Fitting a minibinder to a Xanthomonadales endonuclease

A tyrosine sits at the heart of this site, on a helix flanked by small hydrophobic side chains, a leucine-bearing strand and several arginines. It belongs to a putative endonuclease from Xanthomonadales, our target.

The target sequence: MTISTQPAAAHTTKPLKSWCVYLIECRNGSYYAGITNRLDARYAAHVAGRGARYTRANPPLRLLGFRSFPDRSSASRAEWQIKQLPREKKLQFLES

Our starting binder, 66 residues long: QERYGFSEEEVRRLAREQQRRAAASDPEAREDGEAGLEVIRKAQQYSGEEQRAFMRSYMRIMRALQ

Co-folded model of the target and the binder:
């Protein structure tokens, strides 16, 4: 049996995706929370007006933060948790 | 200013990087590069501190997702 290794440069891979909860501040001052395993693409979608009805009506101003989770289920539970929190507590949740 | 952790030169470097990705043969790299260029173009719809805040957020995402 021959063991074959490829140089990393010849291997086409994506970085490992992590699920995260993220929080966006919109230009009207409101917060929008969501989950994704592709934060760059998701944020770009919100910016382009393709991310959600809410962020189309209220364009993103800044990312307030994000927090990684091992899978979609744990990210979904965390999304529910952050949505229940008062505004001032949401940022603390992302720092945990 | 140095407090928000990026410069106009860093933004230009990011833009050049996204342009290279958008020209790549890998379709996923092209899509990612095109999305990044769209975000940078959208930044022109902001001005002053809002534009800086907008770009700081995108730079933070790109640094975190390397």
């Amino acid at each position: 049996m021959t063991i074959s290794t490829q140089p990393a440069a010849a291997h086409t891979t994506k970085p490992l995706k992590s699920w995260c909860v993220y929080l966006i501040e919109c230009r009207n001052g409101s917060y929008y929370a969501g989950i994704t395993n592709r934060l760059d693409a998701r944020y770009a979608a919100h910016v382009a007006g393709r991310g959600a009805r809410y962020t189309r009506a209220n364009p993103p101003l800044r990312l307030l933060g994000f927090r990684s989770f091992p899978d979609r289920s744990s990210a979904s539970r965390a999304e529910w948790q952050i949505k229940q929190l008062p505004r001032e507590k949401k940022l603390q949740f992302l720092e945990s | 200013q140095e407090r928000y952790g990026f410069s106009e030169e860093e933004v230009r470097r990011l833009a050049r990087e996204q342009q290279r990705r958008a020209a790549a043969s890998d379709p996923e790299a092209r899509e990612d590069g095109e999305a990044g260029l769209e975000v940078i173009r959208k930044a022109q719809q902001y001005s002053g501190e809002e534009q800086r805040a907008f770009m700081r957020s995108y730079m933070r995402i790109m640094r975190a997702l390397q």

Every structure and effect we discuss comes from computation, and none from experiment.

That tyrosine is the target's Y43. At the start, the binder's helix 3 lies against it and the strand from L61 to L63, while helix 2 offers acidic side chains to the target's K14, R38 and R50. Each round makes replacements in the reference, the best design so far.

Round 1. We begin with F54N in helix 3, where the phenylalanine rests on the target's V47. Predicted affinity increases. The asparagine keeps that contact and hydrogen bonds to the target's Y43 and P60 backbone, while a shift in pose pairs the binder's R21 with the target's D40. The added polar contacts probably account for the gain, and this variant becomes the reference.

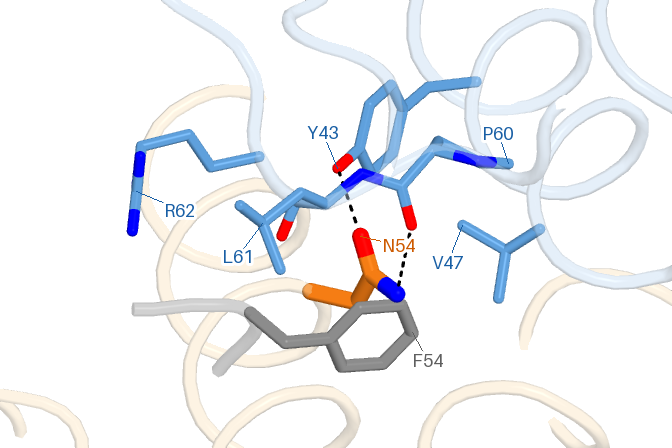
F54N near the target's Y43, V47 and P60, with the old side chain gray, the new one orange and target residues blue. Here and below, any dashes link polar atoms that lie close in one sampled model; the text follows the consensus of the predictions, so the two can differ.

Round 2. Next is D32R/N54F/I61A. D32 pairs with the target's R38 and touches A41, N54 makes the bonds we just saw, and I61 nestles among the target's L39, D40, Y43 and L63. The variant comes out far ahead in the prediction. R32 forms a salt bridge with the target's D40, F54 covers V47 and L61, and A61 touches only L63. The pose shifts, and the binder's E31 takes up the target's R38. Better charge matching and less bulk may both help, though we cannot divide the credit. This is now the reference, differing from the start by D32R/I61A.

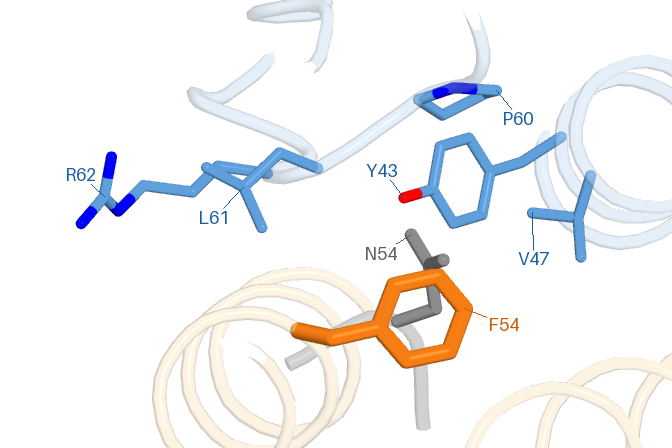
N54F beside the target's Y43, V47, P60 and L61.

Round 3. Consider E28R/K42R/S57A. E28 grazes the target's K17, K42 lies on V47, and S57 sits against R62 and L63, hydrogen bonding to the L63 backbone. Predicted affinity falls sharply. The binder docks differently, with R28 against the target's like-charged R27, R42 brushing L63 and L64, and A57 over by L39, D40 and Y43. Losing the serine's bond may free helix 3 to move, but the replacements act together here.

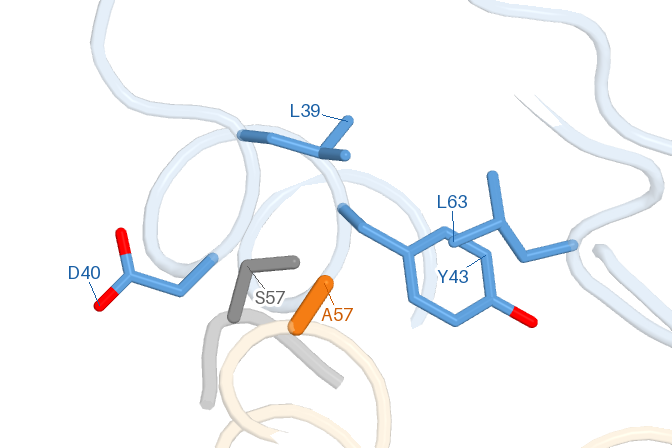
S57A with the target's L39, D40, Y43 and L63, the old binder overlaid on the new pose.

Round 4. M62R changes a helix 3 methionine that leans on the target's D40. Predicted affinity decreases steeply. You might expect a salt bridge, but the arginine merely rests against D40. The pose slips, bringing the binder's R32 near the target's R38 and breaking the bonds from E31 to R38 and from Y46 to the P60 backbone. The cost seems to lie in that wider disturbance.

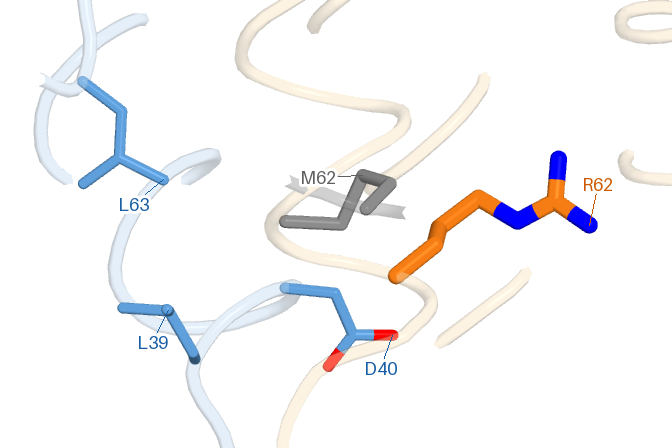
M62R beside the target's L39, D40 and L63.

Round 5. Now take E38F/F54V/S57W. E38 touches the target's A48 and pairs with R50, F54 covers V47 and L61, and S57 holds the strand. This combination comes out far behind in the prediction, with no reliable placement of the binder. Plausibly, tryptophan crowds the strand, valine underfills its patch and the lost charge loosens helix 2.

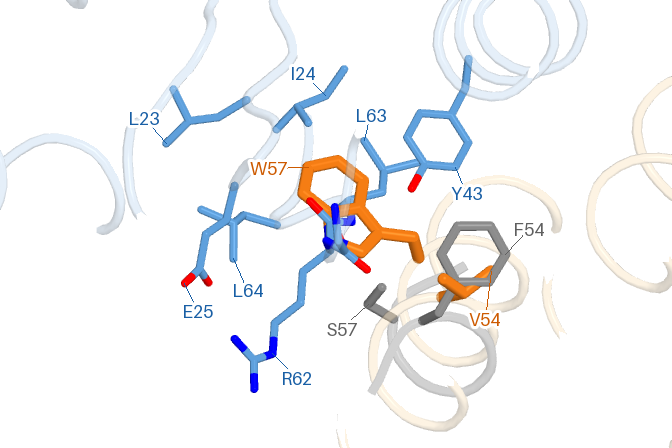
S57W/F54V overlaid on the earlier pose, near the target's Y43 and L61 to L64.

Round 6. In R32K/E38R/L65R, the original residues pair with the target's D40, pair with R50, and lie on L39 and F66, respectively. There is a large fall in predicted affinity, and no dependable pose emerges. Arginine facing the target's R50 should be repelled, and another on the hydrophobic patch may add to the trouble.

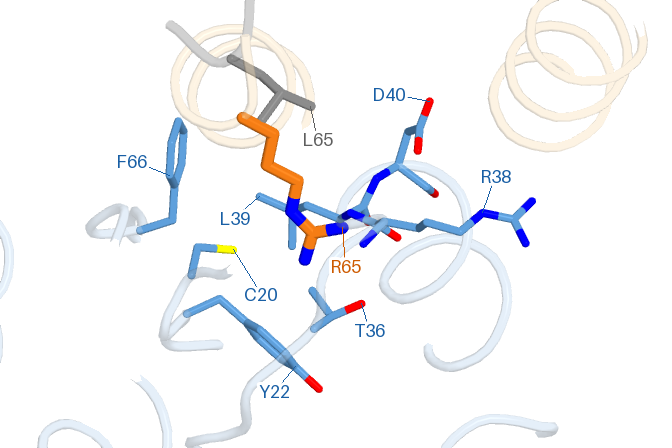
L65R overlaid on the earlier pose, near the target's L39, D40 and F66.

Round 7. L65K alone changes the leucine at the end of helix 3, which contacts the target's L39 and F66. Predicted affinity falls a long way. The binder's position becomes uncertain, so we have no new contacts to read. The likely lesson is that these nonpolar side chains want an uncharged partner.

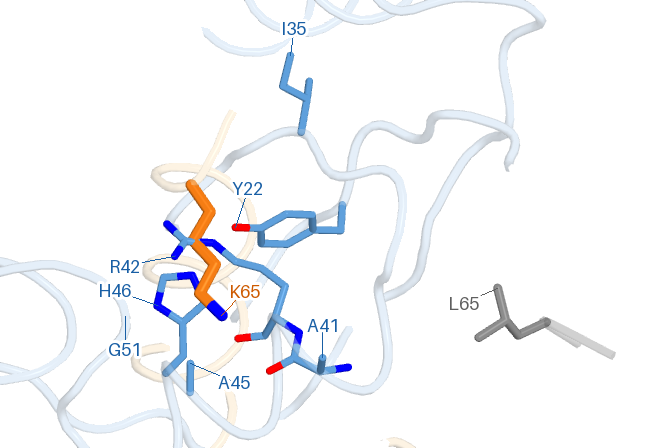
L65K overlaid on the earlier pose, with the target's Y22, I35, A41 and R42 among the residues drawn.

Round 8. With F54K, lysine replaces the ring covering the target's V47 and L61. The variant lands far behind in the prediction, again without a trustworthy pose. Since neutral asparagine is favored here in round 1, albeit in a different background, the problem is probably burying a charge rather than polarity itself.

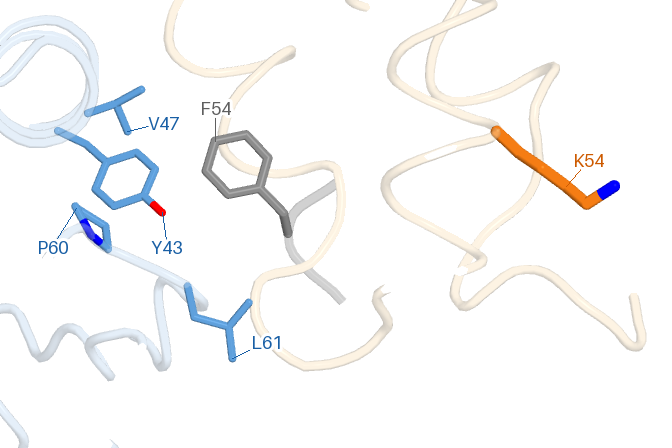
F54K overlaid on the earlier pose, near the target's Y43, V47, P60 and L61.

Round 9. M62L revisits the methionine against the target's D40. Predicted affinity decreases greatly. Leucine still touches D40, yet the binder shifts: its E31 loses the target's R38, A61 leaves L63, and L65 leaves L39. Both arginine and leucine unsettle the pose, which suggests that methionine's particular shape matters, though the local contacts do not show why.

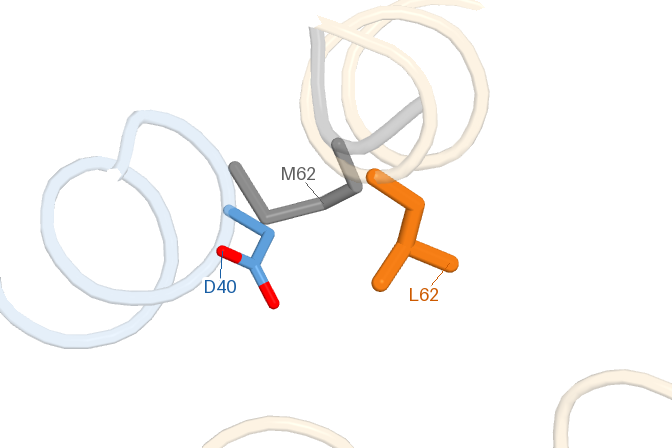
M62L beside the target's D40, the old binder overlaid on the new pose.

Round 10. We turn to E38F/K42Y/Y46V. E38 pairs with the target's R50, K42 touches V47, and Y46, in the loop before helix 3, lies on R27 and bonds to the P60 backbone. Predicted affinity falls heavily. None of the new side chains finds a lasting contact, and the binder's R32 and E50 lose their salt bridges to the target's D40 and R27. Apparently this stretch helps seat both helices.

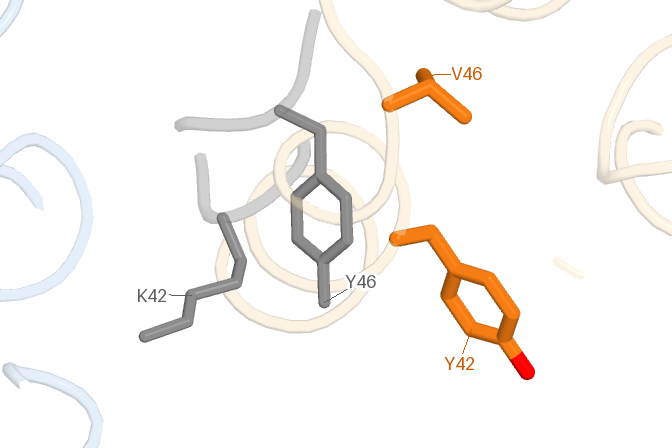
Y46V/K42Y, the old binder overlaid on the new pose, with no target residue near enough to draw.

Round 11. S57A by itself removes just the hydroxyl that bonds to the target's L63 backbone. The design comes out far behind in the prediction. As in round 3, the binder adopts another pose, with A57 on the target's L39, D40 and Y43. This one replacement suffices, so the hydroxyl probably fixes where helix 3 sits along the strand.

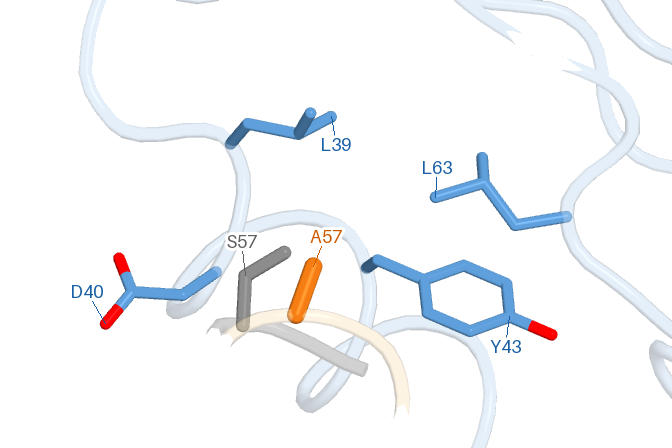
S57A with the target's L39, D40, Y43 and L63, the old binder overlaid on the new pose.

Round 12. Here is E31D/E50N/F54Y. E31 pairs with the target's R38, E50 pairs with R27 and touches L61, and F54 covers V47 and L61. Predicted affinity decreases sharply, and the docking is unresolved. A shorter acid, a missing charge or an extra hydroxyl could each be responsible.

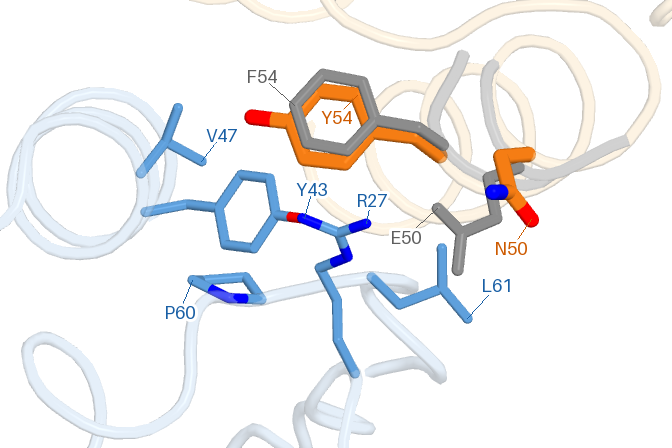
E50N/F54Y overlaid on the earlier pose, near the target's R27, Y43, V47 and L61.

Round 13. E31R/E38A/S57A alters the partners of the target's R38, R50 and L63 backbone. Predicted affinity falls. The binder sits elsewhere, and none of the replaced positions keeps a stable contact, presumably because their polar anchors are gone. The contacts do not explain why the loss is milder than with S57A alone.

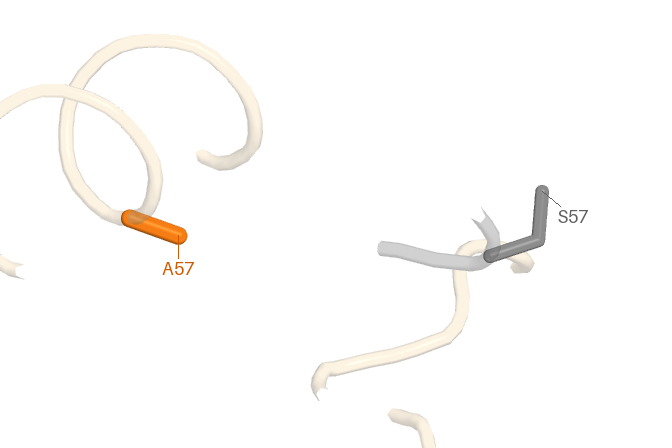
S57A, the old binder overlaid on the new pose, with no target residue near enough to draw.

Round 14. E38A trims the helix 2 glutamate that touches the target's A48 and pairs with R50. The result is a large decrease in predicted affinity. Alanine makes no lasting contact, and as the pose shifts, the binder's Y46 loses its bond to the target's P60 and Y58 leaves Y43. The salt bridge therefore seems to steady contacts well beyond itself.

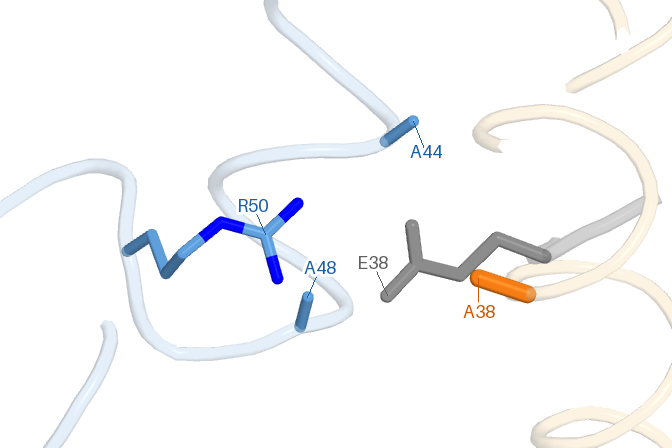
E38A beside the target's A44, A48 and R50.

Round 15. E31Q/E38D/Y46W changes the partners of the target's R38 and R50, along with the tyrosine on R27 and P60. It finishes far behind in the prediction, with no settled pose. The replacements look conservative, but they remove a charge, shorten a reach and drop a hydroxyl, any of which might matter.

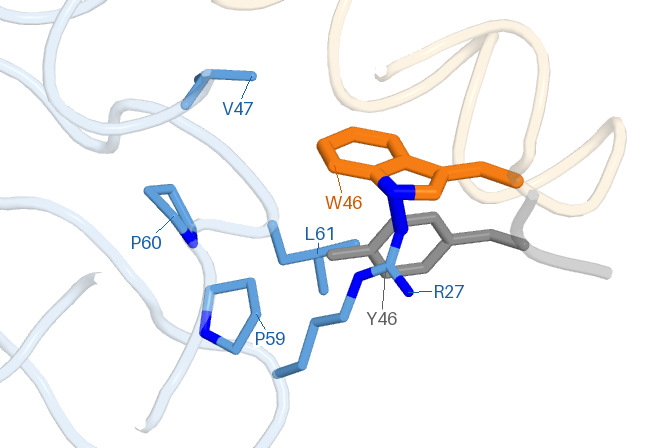
Y46W beside the target's R27, V47, P59 and P60.

Round 16. In G5P/E31R/S57A, the loop glycine has no regular target contact, E31 pairs with the target's R38, and S57 bonds to L63. Predicted affinity decreases. In a different pose, P5 stays clear of the target, R31 rests on R27 and L61, and A57 again meets L39, D40 and Y43. That echoes round 11, pointing to the missing hydroxyl.

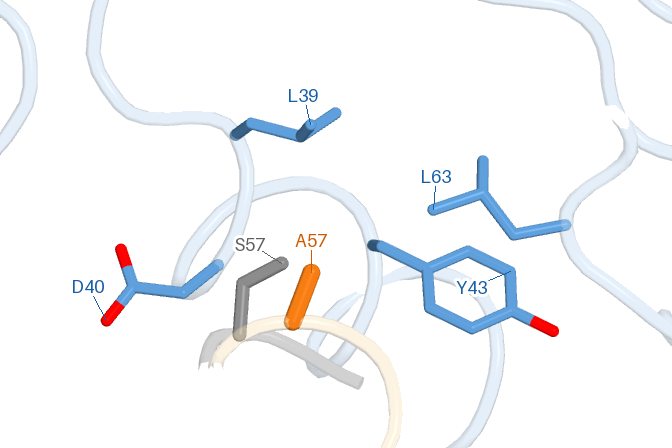
S57A with the target's L39, D40, Y43 and L63, the old binder overlaid on the new pose.

The best design overall is the one from round 2. It carries D32R/I61A, has a confidently modelled interface, and comes out far ahead of the start in the prediction.

Its sequence: QERYGFSEEEVRRLAREQQRRAAASDPEARERGEAGLEVIRKAQQYSGEEQRAFMRSYMRAMRALQ

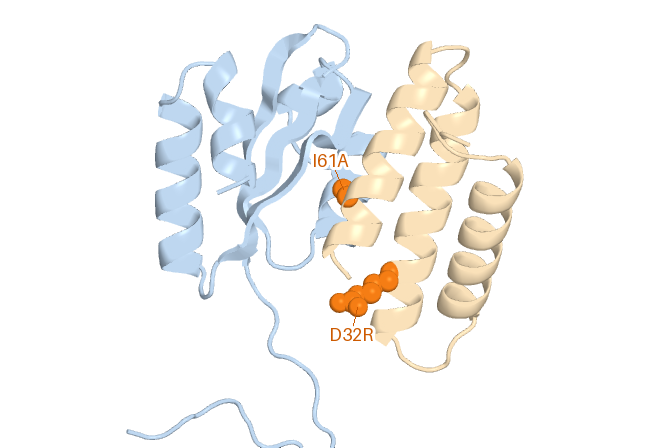
The final complex, with the target pale blue, the binder pale orange and side chains that differ from the start as orange spheres.

So what does this target want? The predictions favor matched charges around the edge: binder glutamates at 31, 38 and 50 facing the target's R38, R50 and R27, and arginine at 32 facing D40. They favor hydrogen bonds to the target's backbone, from S57 to L63 and from Y46 to P60. Along helix 3, they favor an uncharged residue at 54, phenylalanine in the best design, with Y58 on the target's Y43, a small A61, methionine at 62, and leucine at 65 on L39 and F66.

The firmest evidence, from single replacements, concerns binder positions 38, 54, 57, 62 and 65. There the predictions argue against removing the acid at 38 or the hydroxyl at 57, putting lysine at 54 or 65, and trading the methionine at 62 for arginine or leucine.